# Side-chain preferences of a minibinder against a bacterial polyketide cyclase

The target was a bacterial polyketide cyclase.

Target sequence: MGSVIREVIVDASPESVWQTIGNFAEGPRLTTPDIFVDCRLVEPDLRQMTFADGKVVHERLIARDEQARRIVWAWEGEEVRHDNTSMQVFAENDGRSRLVWIHDTAPDELCGWLAAAMDQLAPEIRRSLEALD

Starting binder sequence: MEELFKKGTEEAKKLYEEVKDEKDEEKVRKLKTERAEEVFEKLKKELGLEDLTLVEGILFSIIFAAIVAFLREQ

Predicted starting complex, target first:
Amino acid sequence: MGSVIREVIVDASPESVWQTIGNFAEGPRLTTPDIFVDCRLVEPDLRQMTFADGKVVHERLIARDEQARRIVWAWEGEEVRHDNTSMQVFAENDGRSRLVWIHDTAPDELCGWLAAAMDQLAPEIRRSLEALD
Amino acid sequence: MEELFKKGTEEAKKLYEEVKDEKDEEKVRKLKTERAEEVFEKLKKELGLEDLTLVEGILFSIIFAAIVAFLREQ
């Protein structure tokens, strides 16, 4: 089991950033619109995310803390042993936001893949959050 | 794994060149995911990585699509 941690500085207020990433149903469509053609709740705490080729992944909400501005979900499916993801928004001294993005994953051989995916997605997430501010 | 990502990036750049002027965003999204699957399966064979599973394929698809999207925004 291993962890991948990334921090992204976002030129948008913590309130604005949290309004987007804390939205379990809509957040992924708003932050990574080039990746998913659909994102919808299929249970109150389970979202179905659809790629353009019809592939589907499911993510279950684990925790959401409004005061901490922290949301946690897990990849749910037979294809994955364990992948727990958190995003948390912190205020920076200059009014910008620091988005802390963590995957806790098993087997740990997947950490390299997740790191690569996170590094490629981070610019799109930042731009999307800044555009929505 | 390093060689897979290097060759995958080269293939993503090729797709970018095919779609850089394409105005139909849904068509571009479909091509990104379809080409990613084709490239992933091809490179698995070329590099002897047949034990990679569906999870790695999904992650490869995400990475591939993100590279193309980044290039189109430049």

All structures, and every judgement of whether a mutation strengthened, weakened or preserved binding, were computed rather than measured.

## The rim and the central helix

The first step, Arg29Glu in the binder's second helix, was predicted to give a poorer binder than the starting sequence. Arginine had only grazed target Pro33, Asp34, Val37 and Ala52, whereas glutamate brought a negative charge close to Asp34 and was probably repelled. The starting sequence remained the working design, to be replaced only when a mutation improved on it.

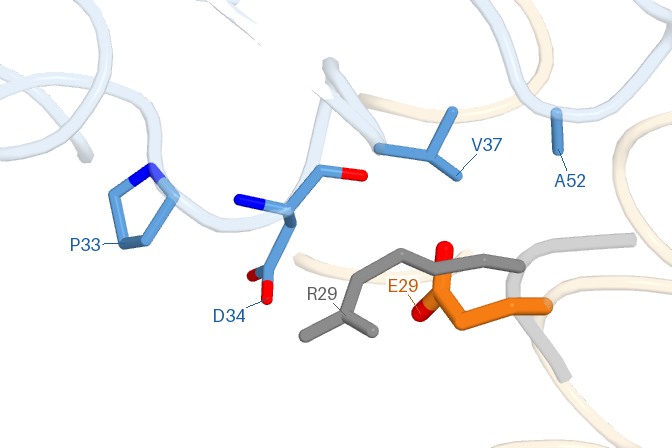
Arg29Glu, with the old side chain in gray, the new one in orange, and target Pro33, Asp34, Val37 and Ala52 in blue. Each close-up shows one of several predicted models, with close polar atoms joined by dashes; the discussion ignores those that don't recur across predictions.

With Ile63Met introduced in the third helix, predicted affinity held roughly steady. Methionine kept isoleucine's contact with target Ala116 and exchanged Ala117 for Gln120, while binder Ala66 reached target Leu121. One hydrophobic side chain apparently served about as well as the other, and isoleucine was retained.

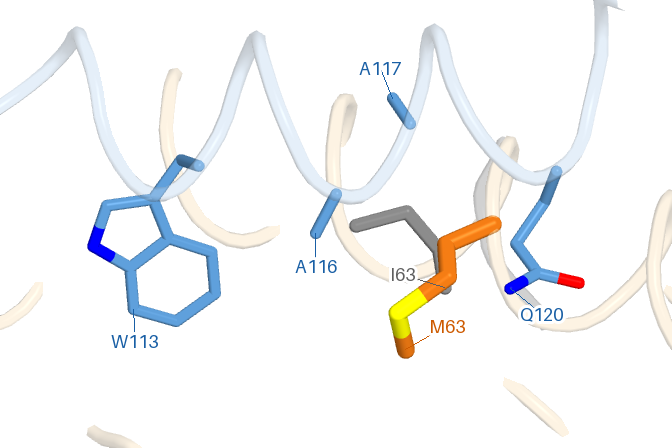
Ile63Met beside target Trp113, Ala116, Ala117 and Gln120.

In the presence of Leu52Trp, modelled binding appeared greatly diminished. Leucine, in the loop before the third helix, had rested against target Trp113. The variant could not be placed reliably on the target, so crowding by the larger ring remained only a plausible explanation.

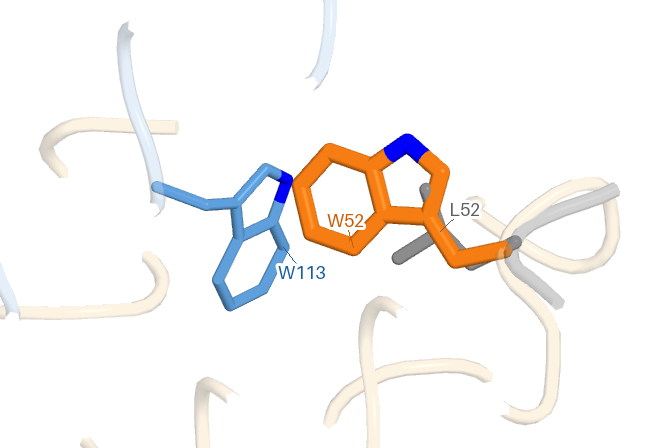
Leu52Trp beside target Trp113.

For Ile63Ser, binding was expected to fall sharply. Isoleucine had covered target Ala116 and Ala117, and no dependable complex emerged with serine. Since methionine was tolerated, these small, nonpolar target residues seemed to need a sizeable hydrophobic partner.

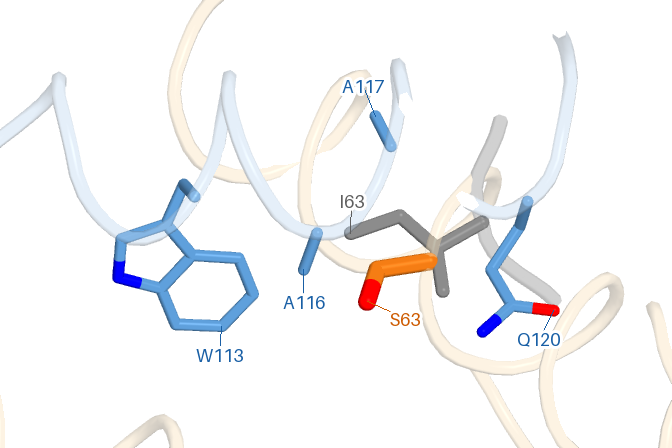
Ile63Ser with target Trp113, Ala116, Ala117 and Gln120.

The Val55Tyr variant was expected to bind more weakly than the working design. Near the start of the third helix, valine had nestled among target Trp75, Glu79, Val80 and Leu110. Tyrosine gave up Glu79 and formed a hydrogen bond to target Asp83, a gain that presumably did not repay the cost of accommodating its ring.

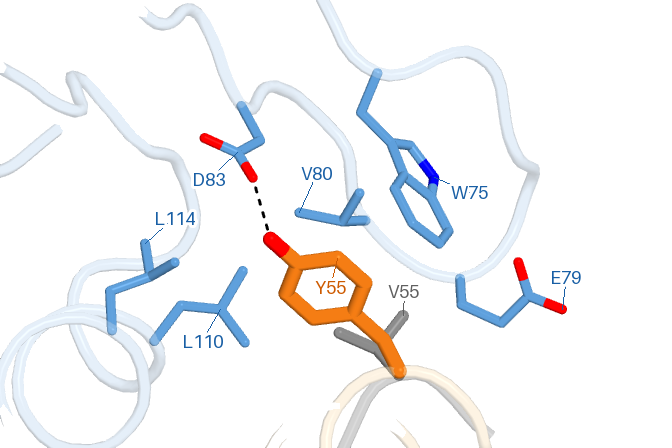
Val55Tyr among target Trp75, Glu79, Val80, Asp83, Leu110 and Leu114.

## The surfaces around target Asp53 and Leu110

Against the working design, Thr33Lys in the second helix was predicted to give a much poorer binder. Lysine lay against target Asp53, as threonine had, but formed no salt bridge. Elsewhere, binder Ile58 met target Lys55, binder Ser61 hydrogen-bonded to Asp53, and binder Glu37 no longer sat near that acid. These seemingly helpful changes did not explain the loss.

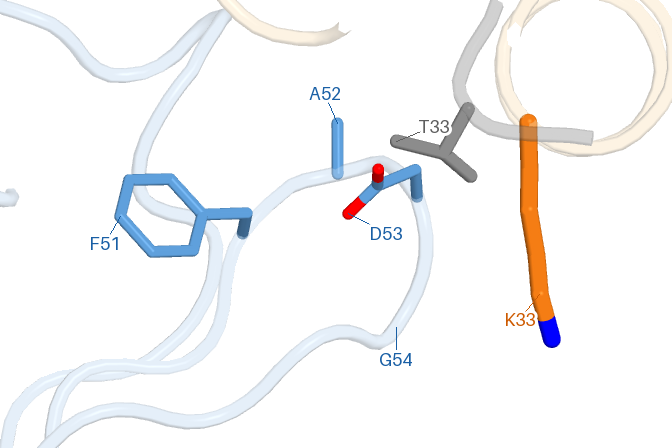
Thr33Lys beside target Phe51, Ala52, Asp53 and Gly54.

With Val55Met introduced, computed affinity fell. Methionine kept target Trp75 and Val80 but traded Glu79 and Leu110 for Asp83 and Leu114. Further along the helix, binder Ile62 and Ile67 lost touch with target Phe51 and Gln120, respectively. Together with the tyrosine result, this suggested that compact valine seated the helix better than larger residues did.

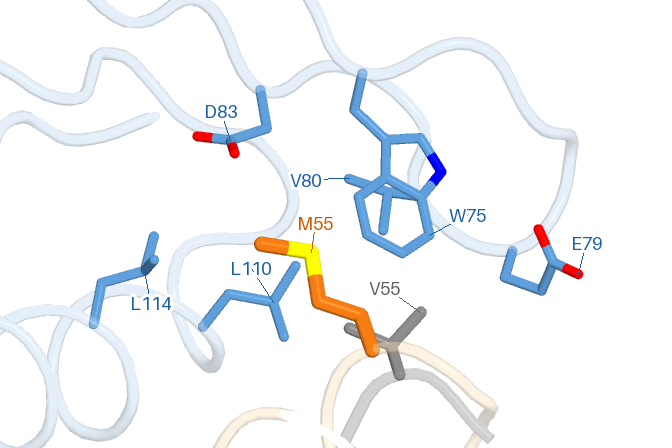
Val55Met among target Trp75, Glu79, Val80, Asp83, Leu110 and Leu114.

Predicted binding appeared severely reduced by Glu56Leu, one position further along the third helix. Glutamate had lain against target Leu110 and Trp113. Although such neighbours might seem to suit leucine, the variant found no convincing position on the target.

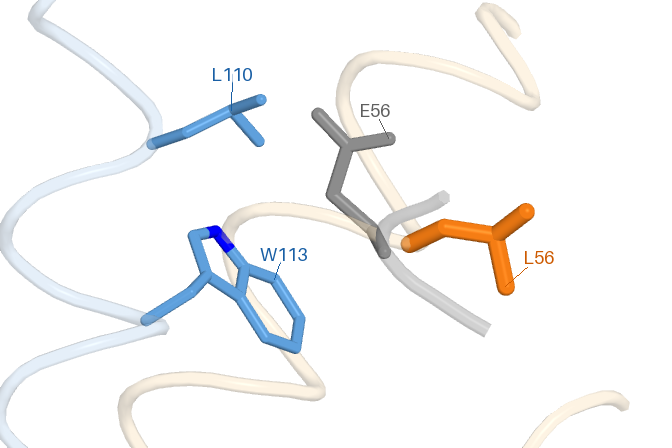
Glu56Leu laid onto the earlier design's pose, with target Leu110 and Trp113.

For Glu56Ser, the model anticipated a steep drop in binding and again gave no trustworthy complex. A small polar group did not substitute for glutamate, perhaps because it lacked the charge or the reach toward target Leu110 and Trp113.

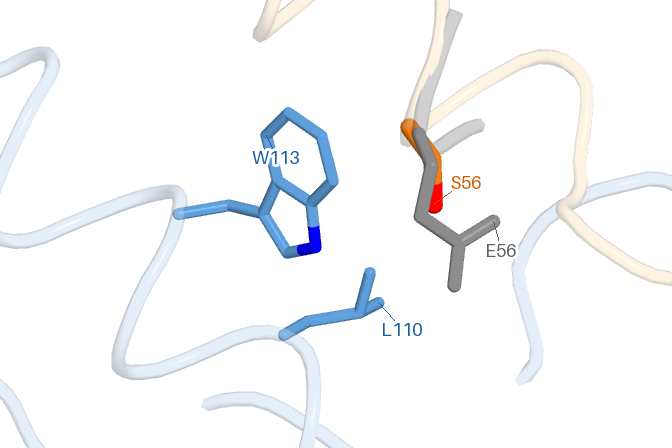
Glu56Ser beside target Leu110 and Trp113.

The Glu56Asp variant was expected to bind far more weakly, and its placement was also uncertain. Aspartate preserved the charge on a chain one carbon shorter, so charge alone was insufficient. The three replacements suggested that glutamate's length and acidic tip mattered together beside target Leu110 and Trp113.

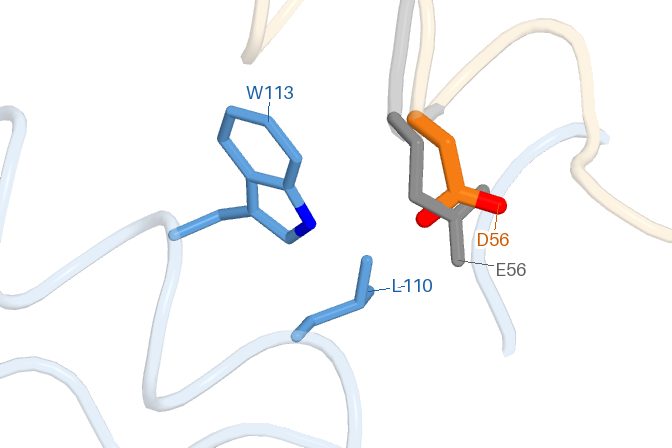
Glu56Asp beside target Leu110 and Trp113.

Thr33Arg was predicted to leave the binder weaker than the working design. Arginine kept threonine's contact with target Asp53 without forming a salt bridge. As with lysine, binder Ile58 gained target Lys55 and binder Glu37 was no longer close to Asp53. The contacts offered no clear cause, but neither positive residue had profited from the nearby acid.

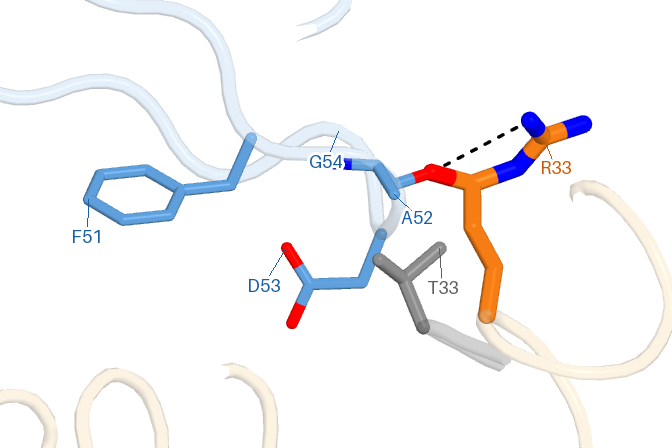
Thr33Arg beside target Phe51, Ala52, Asp53 and Gly54.

## The edges near target Asp34 and Pro123

With Lys32Met introduced in the second helix, predicted affinity rose. Both side chains only brushed target Asp34, and the one change elsewhere was that binder Val55 parted from target Glu79, so the contacts left the gain unexplained. Met32 was carried into the working design.

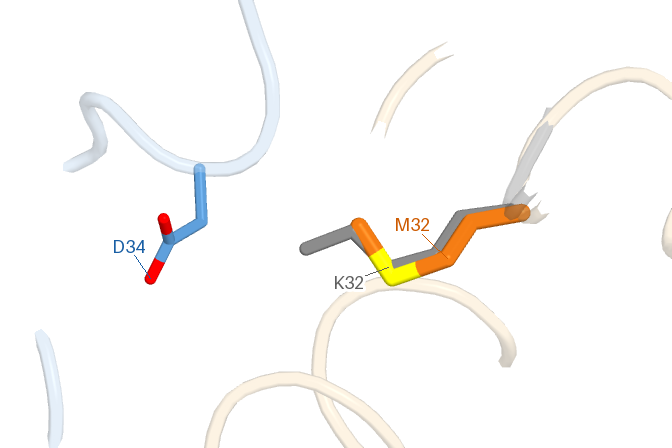
Lys32Met near target Asp34.

In the presence of Phe70Leu, modelled binding appeared much weaker than that of the new working design. Near the end of the third helix, leucine touched target Pro123 just as phenylalanine had, while binder Glu25 no longer lay near target Asp34. Leucine may have covered less surface and offered nothing in return, though the contacts alone did not account for so large a loss.

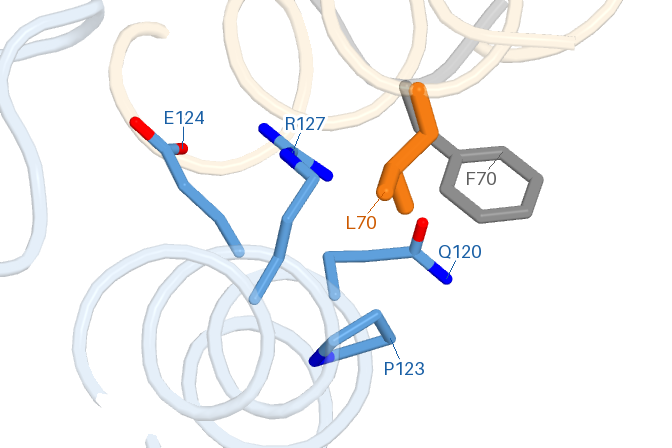
Phe70Leu with target Gln120, Pro123, Glu124 and Arg127.

## The aromatic patch at target Trp75 and Trp113

For Leu59Asp, binding was expected to fall steeply, and no reliable bound arrangement was obtained. Leucine had projected from the third helix toward target Trp75, Trp113 and Leu114. Burying a carboxylate there would probably strip it of water without supplying adequate polar partners.

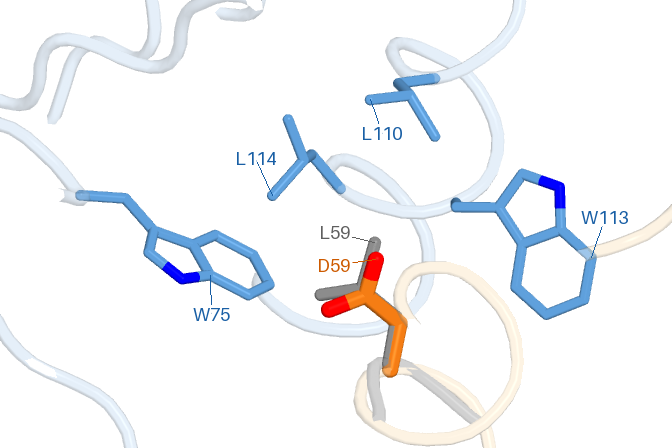
Leu59Asp laid onto the earlier design's pose, with target Trp75, Leu110, Trp113 and Leu114.

The Leu59Trp variant was likewise predicted to bind far less tightly, with its position on the target unresolved. Hydrophobic character alone was therefore not enough. The space between target Trp75, Trp113 and Leu114 seemed to select for leucine's size and shape as well.

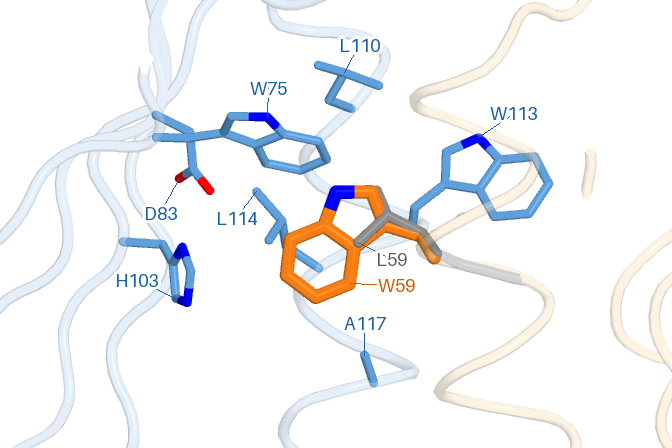
Leu59Trp among target Trp75, Asp83, His103, Leu110, Trp113, Leu114 and Ala117.

Against the working design, the neighbouring Phe60Tyr was predicted to give a far poorer binder. The ring still met target Trp113, but the binder shifted, separating its Leu54 from target Glu79, its Ile58 from target Trp75 and its Glu25 from target Asp34. The added hydroxyl apparently could not be accommodated without disturbing packing elsewhere.

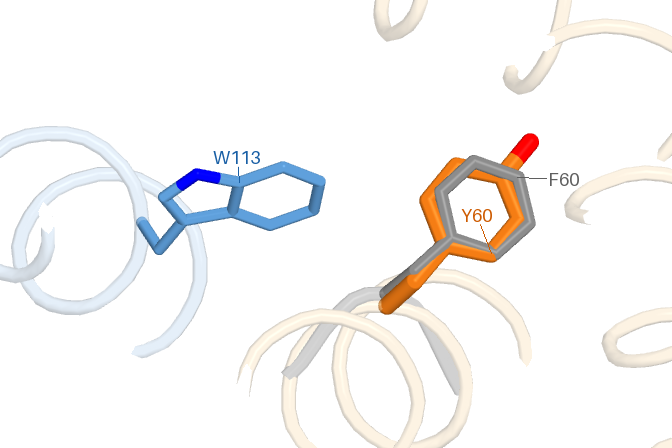
Phe60Tyr beside target Trp113.

## The flanks of the hydrophobic core

With Phe70Asn introduced, computed affinity rose substantially. Asparagine preserved the contact with target Pro123 and added hydrogen bonds to target Arg127 and the backbone of target Gln120. Binder Glu73 also ceased to sit near the like-charged target Asp34. Neither phenylalanine nor leucine could make such side-chain bonds, which probably explained the advantage. Asn70 joined Met32 in the working design.

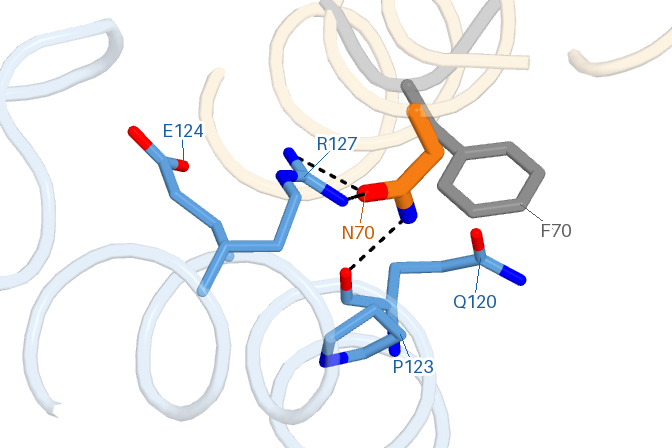
Phe70Asn with target Gln120, Pro123, Glu124 and Arg127.

In the presence of Thr33Phe, predicted binding appeared enhanced. Whereas threonine had touched only target Asp53, the ring also reached Ile35 and Phe51, and the salt bridge between binder Glu37 and target Lys55, seen in the starting complex, returned. Given the lysine and arginine results, this site seemed to reward nonpolar packing over positive charge. Phe33 was carried forward.

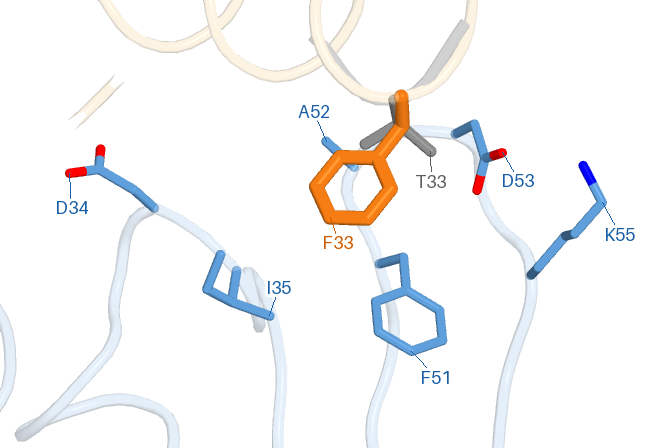
Thr33Phe among target Asp34, Ile35, Phe51, Ala52, Asp53 and Lys55.

For Leu4Pro in the first helix, binding was expected to stay about the same. Proline lost leucine's hold on target Trp113 and found no consistent partner. In possible compensation, binder Phe5 reached target Gly112, binder Val55 regained target Glu79, and binder Leu54 exchanged its packing against Glu79 for a backbone hydrogen bond. The mutation was not kept.

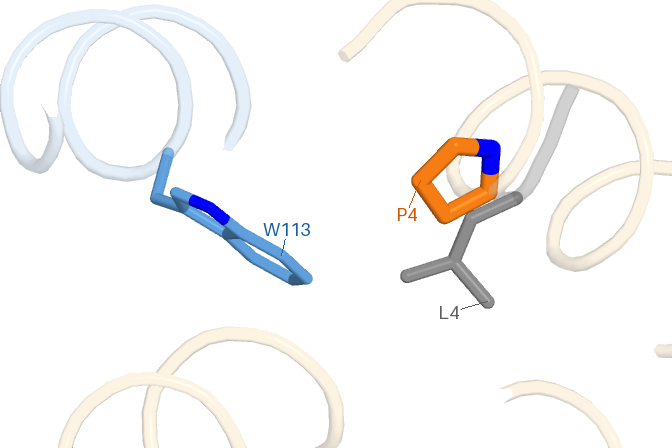
Leu4Pro near target Trp113.

## The interface as a whole

The best design was Lys32Met/Thr33Phe/Phe70Asn, which was predicted to bind far better than the starting sequence, through a confidently modelled interface.

Final binder sequence: MEELFKKGTEEAKKLYEEVKDEKDEEKVRKLMFERAEEVFEKLKKELGLEDLTLVEGILFSIIFAAIVANLREQ

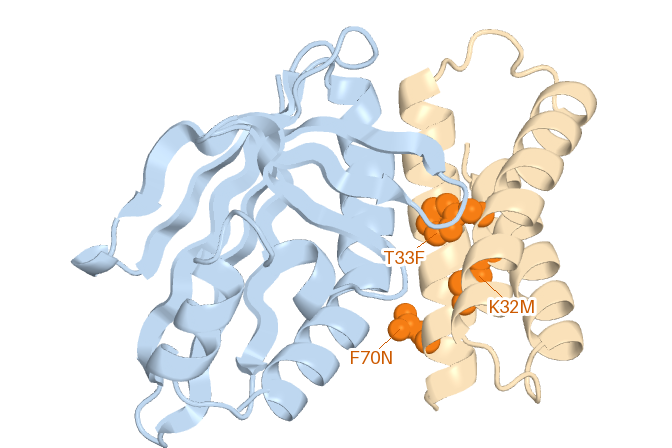
The whole final complex, with the target in pale blue, the binder in pale orange and the Lys32Met/Thr33Phe/Phe70Asn side chains as orange spheres.

The predictions favored a closely fitted third helix and preceding loop against target Trp75, Leu110, Trp113 and Leu114. On the binder, this meant leucine at 52 and 59, compact valine at 55, glutamate at 56 and phenylalanine at 60, with isoleucine or methionine at 63 over target Ala116. Binder Ile58 and Ile62 extended this surface to target Phe51 but were never varied, while position 4 tolerated proline.

Around that core, the preferred binder residues were phenylalanine at 33 to reach target Ile35 and Phe51, asparagine at 70 to hydrogen-bond with target Gln120 and Arg127, and, for unclear reasons, methionine at 32. The predictions argued against extra bulk at 52, 55 or 59, an acid at 29 or 59, a positive charge at 33, a ring hydroxyl at 60, serine at 63, leucine at 70, and even a conservative replacement of Glu56.